The target is an allene oxide cyclase barrel-like domain-containing protein from Streptomyces.

Target sequence: MKETPVTPTRVTPRPPATFTLTGTFELTDGVVGDDAGGCKGGDGYDDIFEGTAVTVYDAAGTVVATGYLGDSTREGGTCRFSVSVGGVPTGRGFYKVEVSHRGTVQLTEAQARAGLFGASLG

Starting minibinder sequence: GPPPRLVTATVTMIDKNGKTYTLTVEIDANNSTLQEIAERALEAFLKKHKIKSLEKNSLVLIEFRSKDGVRRASFRGNGDKPTYFQHI

This is the structural model for those sequences.
Amino acid sequence: MKETPVTPTRVTPRPPATFTLTGTFELTDGVVGDDAGGCKGGDGYDDIFEGTAVTVYDAAGTVVATGYLGDSTREGGTCRFSVSVGGVPTGRGFYKVEVSHRGTVQLTEAQARAGLFGASLG
Amino acid sequence: GPPPRLVTATVTMIDKNGKTYTLTVEIDANNSTLQEIAERALEAFLKKHKIKSLEKNSLVLIEFRSKDGVRRASFRGNGDKPTYFQHI
Repeated sequence: MKETPVTPTRVTPRPPATFTLTGTFELTDGVVGDDAGGCKGGDGYDDIFEGTAVTVYDAAGTVVATGYLGDSTREGGTCRFSVSVGGVPTGRGFYKVEVSHRGTVQLTEAQARAGLFGASLG
Repeated sequence: GPPPRLVTATVTMIDKNGKTYTLTVEIDANNSTLQEIAERALEAFLKKHKIKSLEKNSLVLIEFRSKDGVRRASFRGNGDKPTYFQHI
């Protein structure tokens, strides 16, 4: 009697794991009002406003997600923007986050997953 | 192997009464993000000055000095875990 092979182990498809990177970006110089109750950058910082691009790179420097500066709140001389970038893949080691062209901030995966991005320009 | 990557962190806070608190520590930053070494510097600072938590909107400034240059960061109190900002 031949042994009958067992049906191959089923493979449960697992969707690619992603998370939303959240945090805060502050502008502390050149802050002006945006005529909608928020704030933005003036001369020298005119690239900083609600909708400014946010780019997430993996450790190899590959762009893995993009988003935008969200709602702004003015507090004293500071303009604070929310940051929320969806669809960031897990398992990439370190992440680098750049607002506009202003340079990267490096996060561990744990920090990125915990919503701990924070940067200040000015 | 290679030596530790030493970073000198100078931590400063000015309270609501104008009193200045400071601490300078050296930290081995190998295999660490700036935020991780900032968190270690903040923890040491709070312990030295016996501060249990940062008051809302209080600001702690940290300057990191190493052979690679100077970097800056801050923590802003929010009534619980402070919010980290890397200065760019």

Nothing here has been measured in an assay: every structure and every effect on binding is a model's prediction.

Trial 1 changes the binder's glutamine 86 to phenylalanine and isoleucine 88 to tryptophan. The double mutation severely compromises predicted affinity for the target. In the starting design, which serves as the parent sequence until a variant beats it, Gln86 lies in the fifth strand, resting on target Val105 and forming backbone hydrogen bonds with target Gly118 and Ser120. Just past the strand, binder Ile88 extends the backbone pairing with target Ser120 and fits against target Arg102 and Leu121. The variant cannot be placed reliably on the target. Two bulky rings may crowd the paired backbones, though their effects cannot be separated here.

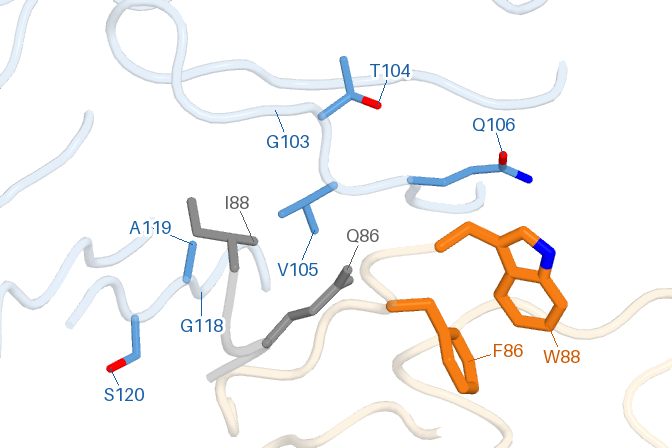
Glutamine 86 to phenylalanine and isoleucine 88 to tryptophan, overlaid on the parent pose, with old side chains gray, new ones orange and target residues, including Val105, Gly118 and Ser120, blue. Throughout, dashed lines are the polar contacts of just the one model drawn; only those that persist from model to model count as bonds in the text.

Trial 2 changes phenylalanine 85 to arginine and glutamine 86 to tyrosine. The predicted consequence is greatly weakened binding. Binder Phe85 spreads its ring over target Thr24, Glu26, Gly118 and Ala119. Arginine could in principle pair with that glutamate, but it gives up the broad nonpolar face, and no dependable bound structure emerges. Either replacement could be responsible, and neither is kept.

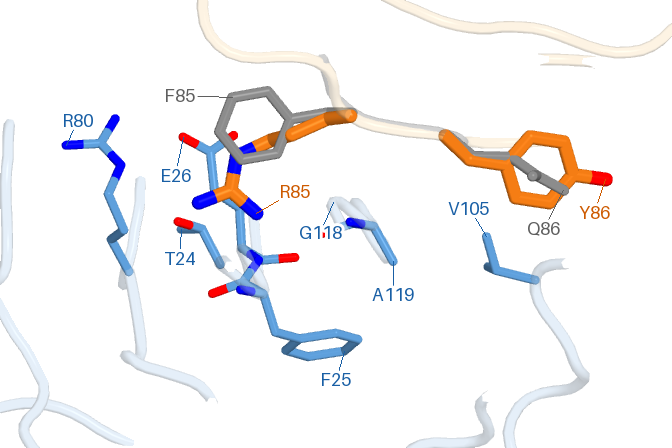
Phenylalanine 85 to arginine and glutamine 86 to tyrosine, overlaid on the parent pose near target Thr24, Glu26 and Val105.

Trial 3 changes lysine 81 to aspartate. In this model, the replacement appears to leave the binder worse at binding the target. Lys81 sits in a binder loop and only grazes target Leu116, yet with aspartate the binder's placement becomes uncertain. So faint a contact does not explain the loss. Lysine stays.

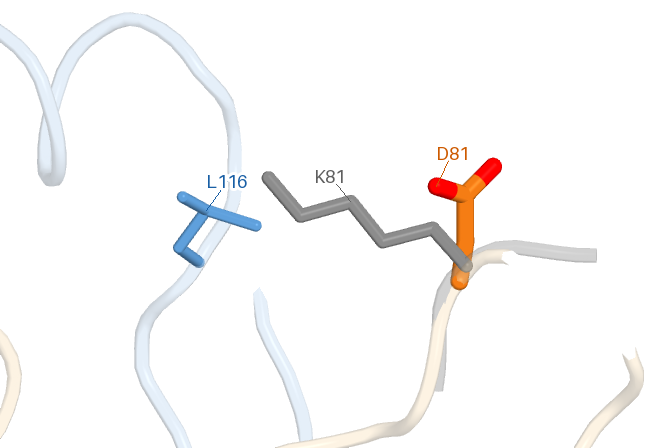
Lysine 81 to aspartate, beside target Leu116.

Trial 4 changes glutamine 86 to serine. In this binder, the replacement is expected to reduce binding. Serine can make the same backbone hydrogen bonds as glutamine, but the model no longer settles on a bound arrangement. A side chain that is both very short and polar may be a poor partner for the nonpolar target Val105. The parent sequence stands.

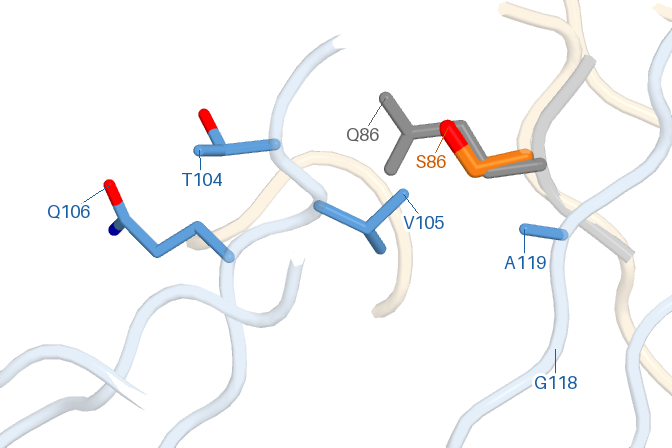
Glutamine 86 to serine, near target Val105, Gln106 and Gly118.

Trial 5 changes isoleucine 88 to tyrosine. The mutation sharply compromises modelled affinity. The complex is too uncertain for new contacts to be read, but this time the loss belongs to position 88 alone. The space by target Arg102 and Leu121 probably suits a compact aliphatic group better than a long aromatic one, and isoleucine is retained.

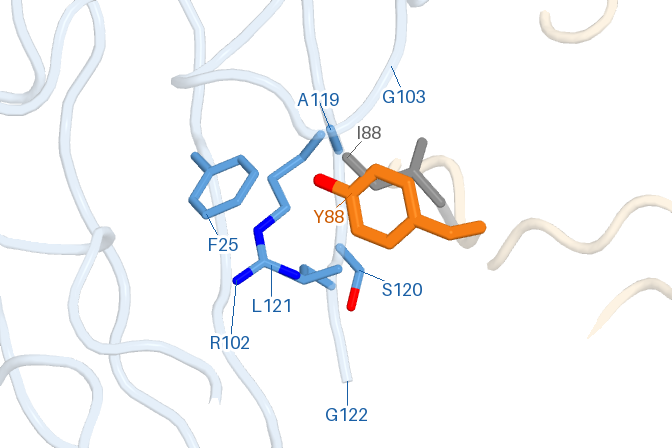
Isoleucine 88 to tyrosine, overlaid on the parent pose near target Arg102, Ser120 and Leu121.

Trial 6 changes glutamine 35 to phenylalanine. The computed consequence is strengthened binding. In the binder's first helix, Gln35 leans only on target Gln111. Phenylalanine keeps that contact and also reaches target Leu116, while binder Thr33 loses its packing against target Leu107. Covering a leucine with a nonpolar ring shields both from water, which plausibly outweighs the loss. This variant becomes the parent sequence.

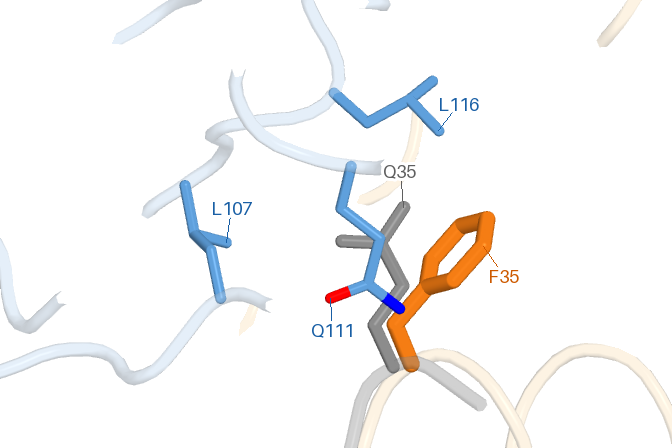
Glutamine 35 to phenylalanine, with target Leu107, Gln111 and Leu116.

Trial 7 changes tyrosine 84 to leucine. In this model, the binder appears no better or worse at binding the target. Both side chains, in the fifth strand, merely brush target Leu116 and Gly118, so there seems to be little packing to gain or lose. Tyrosine remains in the parent sequence.

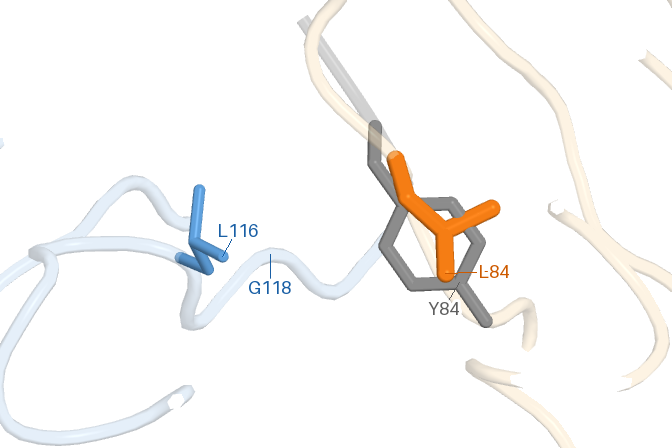
Tyrosine 84 to leucine, beside target Leu116 and Gly118.

Trial 8 changes phenylalanine 85 to leucine and glutamine 86 to glutamate. In this binder, the pair greatly reduces predicted binding. The parent's Phe85 covers target Thr24, Glu26 and the stretch from Gly118 to Ser120, whereas the variant has no trustworthy placement. Leucine offers less flat surface, and glutamate would bring a charge up to target Val105. Either could hurt, and both are dropped.

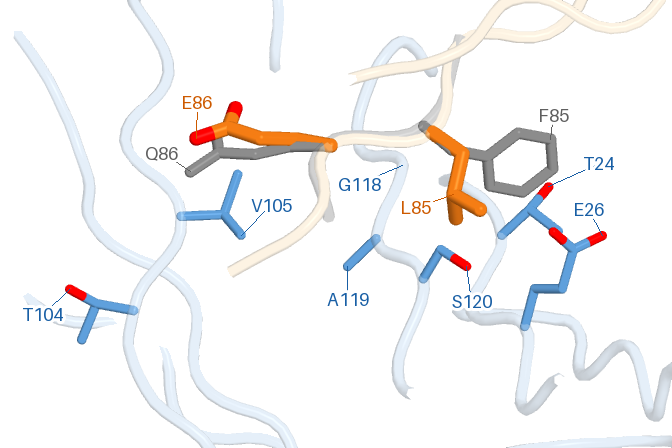
Phenylalanine 85 to leucine and glutamine 86 to glutamate, overlaid on the parent pose near target Thr24, Glu26 and Val105.

Trial 9 changes glutamate 36 to aspartate and asparagine 57 to glutamate. The double mutation strongly boosts predicted affinity. In the first helix, binder Glu36 only skims target Thr108 and Gln111, while the shorter aspartate hydrogen-bonds to that glutamine. In the third strand, binder Asn57 hardly meets target Glu75. Its replacement lies against that residue, despite their shared negative charge, and forms a salt bridge with target Arg80. Either new polar link could account for the gain, and both replacements enter the parent sequence.

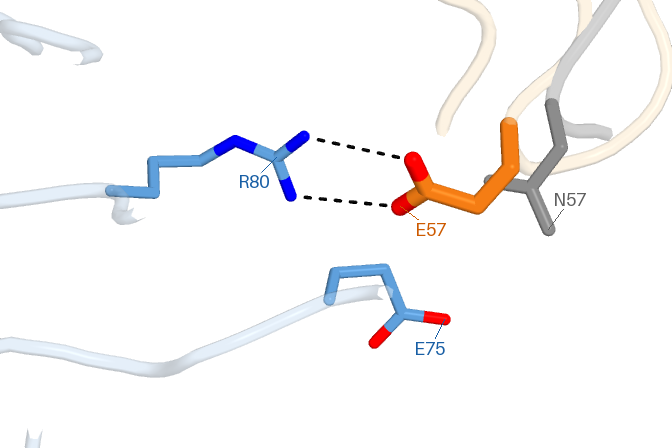
Asparagine 57 to glutamate, with target Glu75 and Arg80.

Trial 10 changes phenylalanine 85 to leucine on its own. The modelled consequence is much weaker binding. Without the ring lying across target Thr24, Glu26 and Gly118 to Ser120, the binder finds no well-defined position. This parent sequence seems to depend heavily on that broad contact, and it keeps phenylalanine.

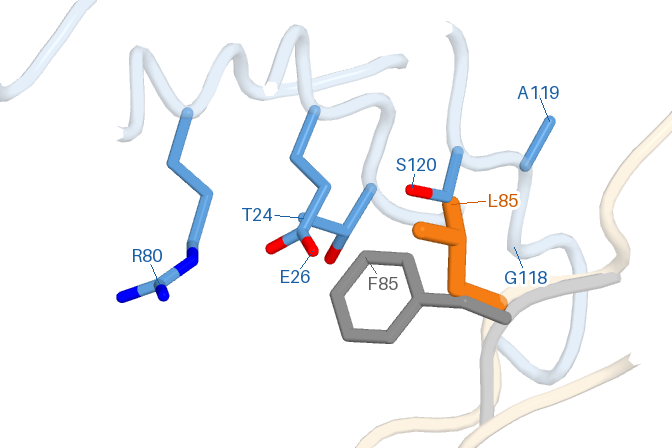
Phenylalanine 85 to leucine, overlaid on the parent pose near target Thr24, Glu26 and Ala119.

Trial 11 changes glutamate 57 to arginine. In this model, the charge reversal appears to leave the binder better at binding the target. The salt bridge to target Arg80 disappears, and arginine makes no consistent contact in its place. However, the binder no longer presses a negative charge against target Glu75, and relief of that repulsion may explain the gain. A salt bridge is best judged together with the charges around it. Arginine is carried forward.

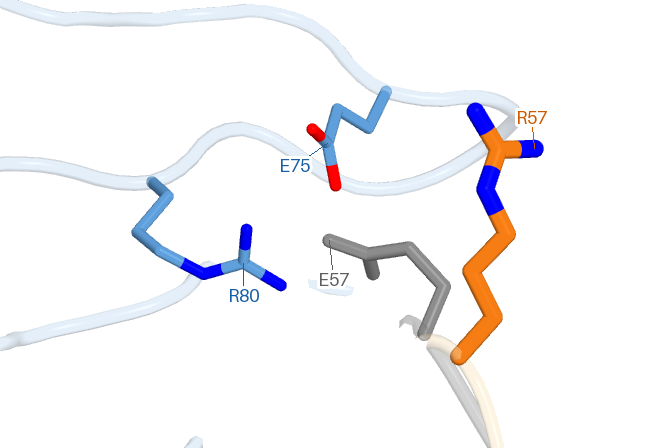
Glutamate 57 to arginine, with target Glu75 and Arg80.

Trial 12 changes serine 58 to glutamine and phenylalanine 85 to leucine. In this binder, the pair does not appreciably alter predicted binding. Position 58, in the third strand, has no lasting contact with the target in either form. Binder Leu85 still meets target Glu26, Gly118 and Ala119 but loses Thr24 and Ser120, while binder Arg57 gains a salt bridge with target Glu75. That bridge may help explain why leucine is tolerated here and not in trial 10, although a contribution from binder Gln58 cannot be excluded. Neither replacement is adopted.

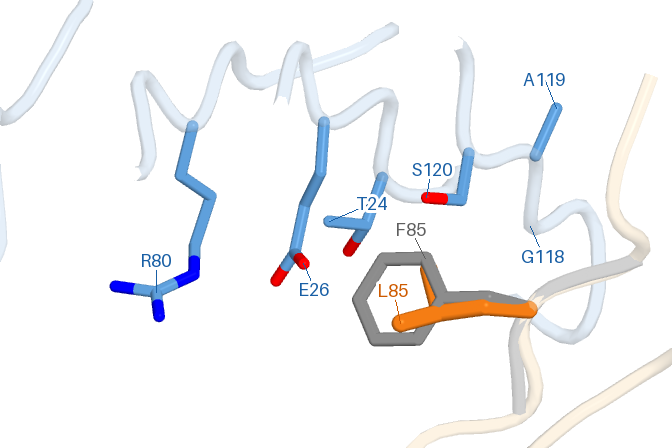
Phenylalanine 85 to leucine, near target Glu26, Gly118 and Ala119.

Trial 13 changes phenylalanine 85 to tyrosine and glutamine 86 to threonine. The double mutation spares computed affinity. Tyrosine keeps the ring's contacts and adds a hydrogen bond to target Arg80. Threonine preserves both the contact with target Val105 and the backbone pairing. The added bond brings no evident net benefit, perhaps because its partners must give up bonds to water. The parent sequence is unchanged.

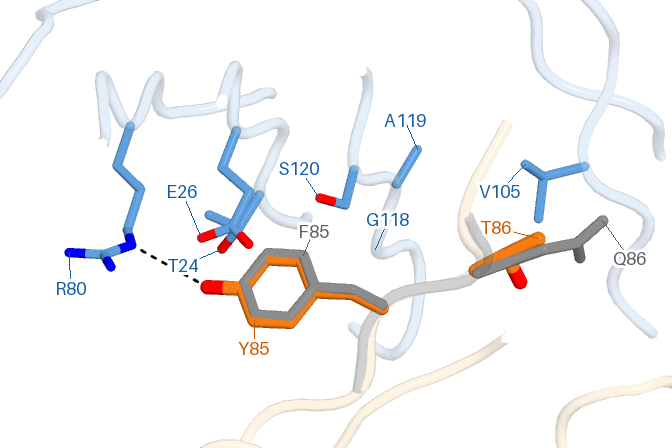
Phenylalanine 85 to tyrosine and glutamine 86 to threonine, with target Glu26, Arg80 and Val105.

Trial 14 changes tyrosine 84 to phenylalanine and glutamine 86 to alanine. The expected consequence is strengthened binding. Binder Phe84 stays at the fringe of target Leu116 and Gly118, and binder Ala86 retains the contact with target Val105 and the backbone bonds to target Gly118 and Ser120. These unchanged contacts do not explain the gain. Both replacements remove polar groups near nonpolar target side chains, which may make burial less costly, but neither can be credited alone. Both join the parent sequence.

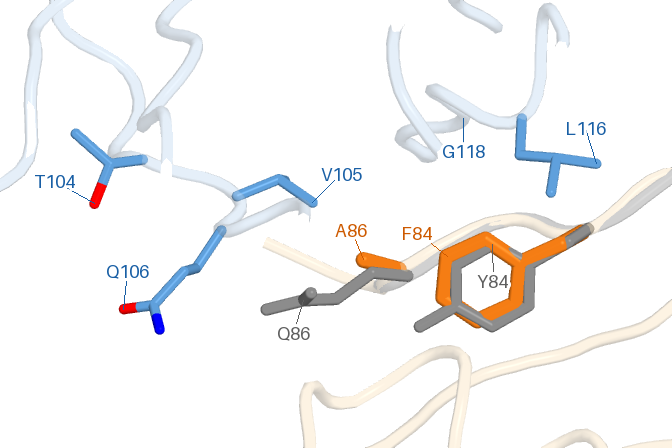
Tyrosine 84 to phenylalanine and glutamine 86 to alanine, with target Val105, Leu116 and Gly118.

Trial 15 changes arginine 76 to tyrosine and phenylalanine 85 to histidine. In this model, the binder appears to become worse at binding the target. Arg76, in the binder's fourth strand, forms a salt bridge with target Glu26, though it also lies near the positive target Arg80. Tyrosine trades that bridge for a hydrogen bond to target Glu75. Binder His85 keeps most of the ring's packing and now meets target Thr24 through a hydrogen bond. The lost charge pair or the smaller, more polar ring may cost more than the new bonds return. The variant is set aside.

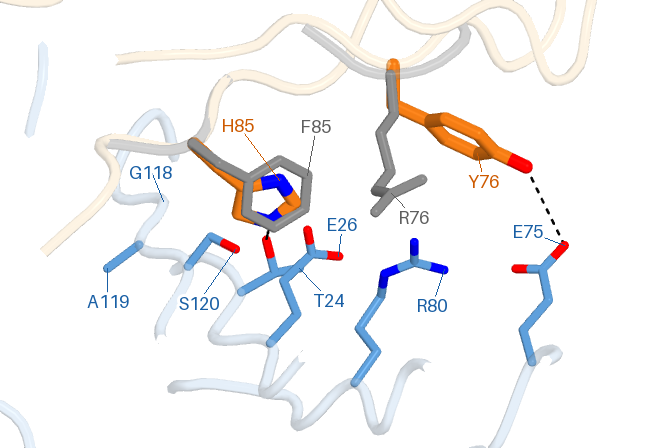
Arginine 76 to tyrosine and phenylalanine 85 to histidine, with target Thr24, Glu26, Glu75 and Arg80.

Trial 16 changes phenylalanine 35 to tyrosine. In this binder, the replacement leaves modelled binding about the same. Either ring rests on target Gln111 and Leu116, suggesting that the aromatic surface does the work and the hydroxyl adds little. Phenylalanine stays.

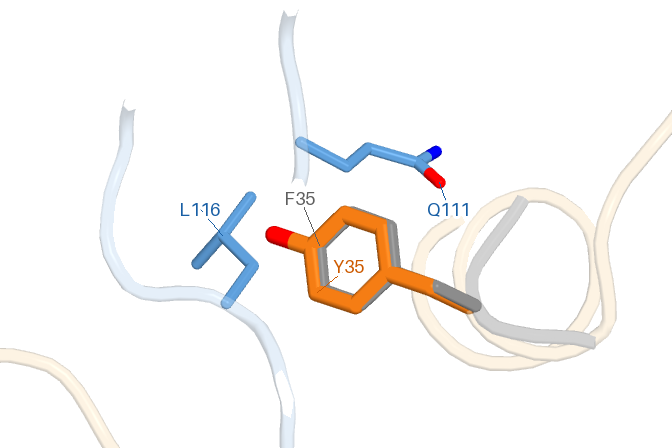
Phenylalanine 35 to tyrosine, beside target Gln111 and Leu116.

Trial 17 changes arginine 76 to glutamine and isoleucine 88 to tryptophan. The double mutation heavily compromises predicted affinity. Glutamine hydrogen-bonds to target Arg80 but forfeits the salt bridge with target Glu26. Tryptophan holds the backbone bond to target Ser120, yet it lies on target Gly103 and Thr104 instead of Arg102 and Leu121. This shift fits the idea that large rings do not suit the space isoleucine fills, although the missing bridge may share the blame. Neither replacement is kept.

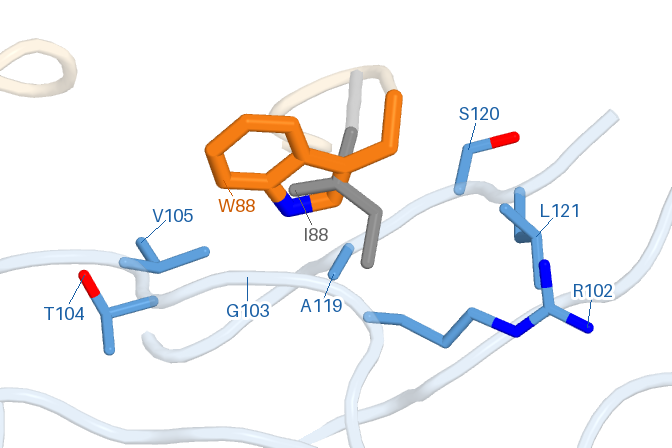
Isoleucine 88 to tryptophan, with target Arg102, Gly103, Thr104 and Leu121.

Trial 18 changes glutamate 43 to lysine. The predicted consequence is preserved binding. This position in the first helix makes no persistent contact with the target before or after, which is probably why even a reversed charge matters little. The parent sequence keeps glutamate.

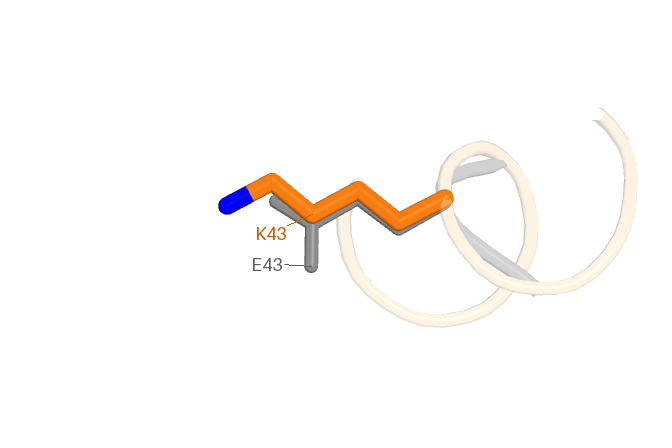
Glutamate 43 to lysine, with no target residue near enough to be drawn.

Trial 19 changes phenylalanine 84 to methionine and alanine 86 to aspartate. In this model, the pair appears to leave the binder far worse at binding the target. No reliable complex is obtained. Aspartate generally favors strands poorly, and it would put a charge beside target Val105, where the backbones pair. That makes it a plausible cause, but methionine, at the edge of target Leu116 and Gly118, is not tested separately. Both are discarded.

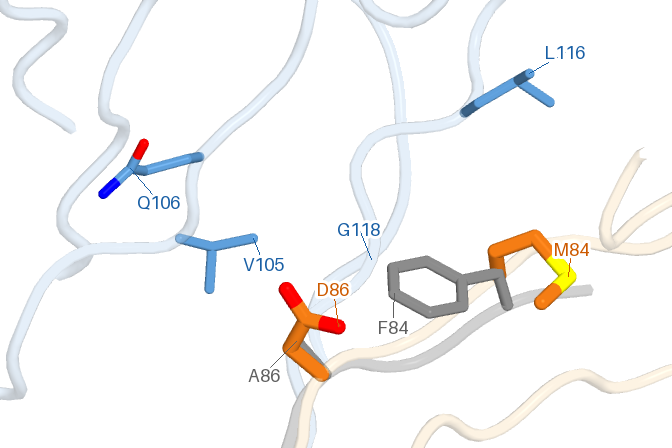
Phenylalanine 84 to methionine and alanine 86 to aspartate, with target Val105, Leu116 and Gly118.

The best design is the one from trial 14, which has a confidently modelled interface and is predicted to bind far better than the start. Its net replacements are glutamine 35 to phenylalanine, glutamate 36 to aspartate, asparagine 57 to arginine, tyrosine 84 to phenylalanine and glutamine 86 to alanine.

Final sequence: GPPPRLVTATVTMIDKNGKTYTLTVEIDANNSTLFDIAERALEAFLKKHKIKSLEKRSLVLIEFRSKDGVRRASFRGNGDKPTFFAHI

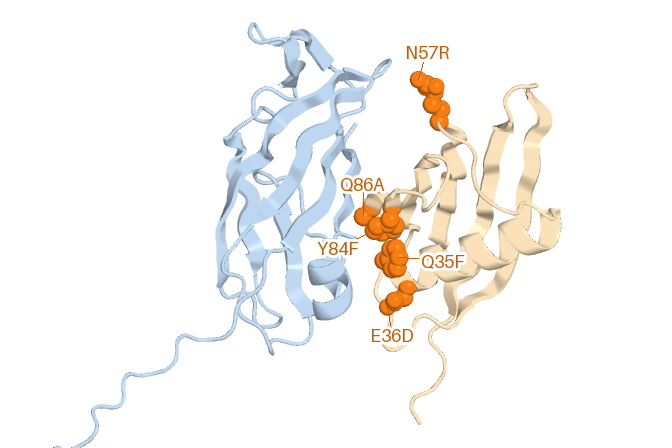
The whole final complex, with the target pale blue, the binder pale orange and the side chains that differ from the start as orange spheres.

Against this target, the predictions favor a binder whose positions 86 and 88 pair backbone to backbone with target Gly118 and Ser120, with binder His87 resting on that serine. At binder position 85 they favor phenylalanine, with tyrosine tolerated alongside Thr86. Leucine there is risky, since its effect depends on the rest of the sequence. Position 86 does best as alanine, in combination with binder Phe84, and position 88 as isoleucine, fitted against target Arg102 and Leu121.

A second patch centers on target Gln111, where the predictions favor hydrogen bonds from binder Thr33 and Asp36 and an aromatic ring at position 35 that also reaches target Leu116. Opposite the target's acidic residues they favor arginine: in the final model, binder Arg76 pairs with target Glu26 and binder Arg57 with target Glu75.

The predictions argue against large rings at binder position 88, serine at 86 and aspartate at 81. Acidic or aromatic side chains at 86 and the loss of binder Arg76 also look best avoided, though these are seen only alongside other replacements.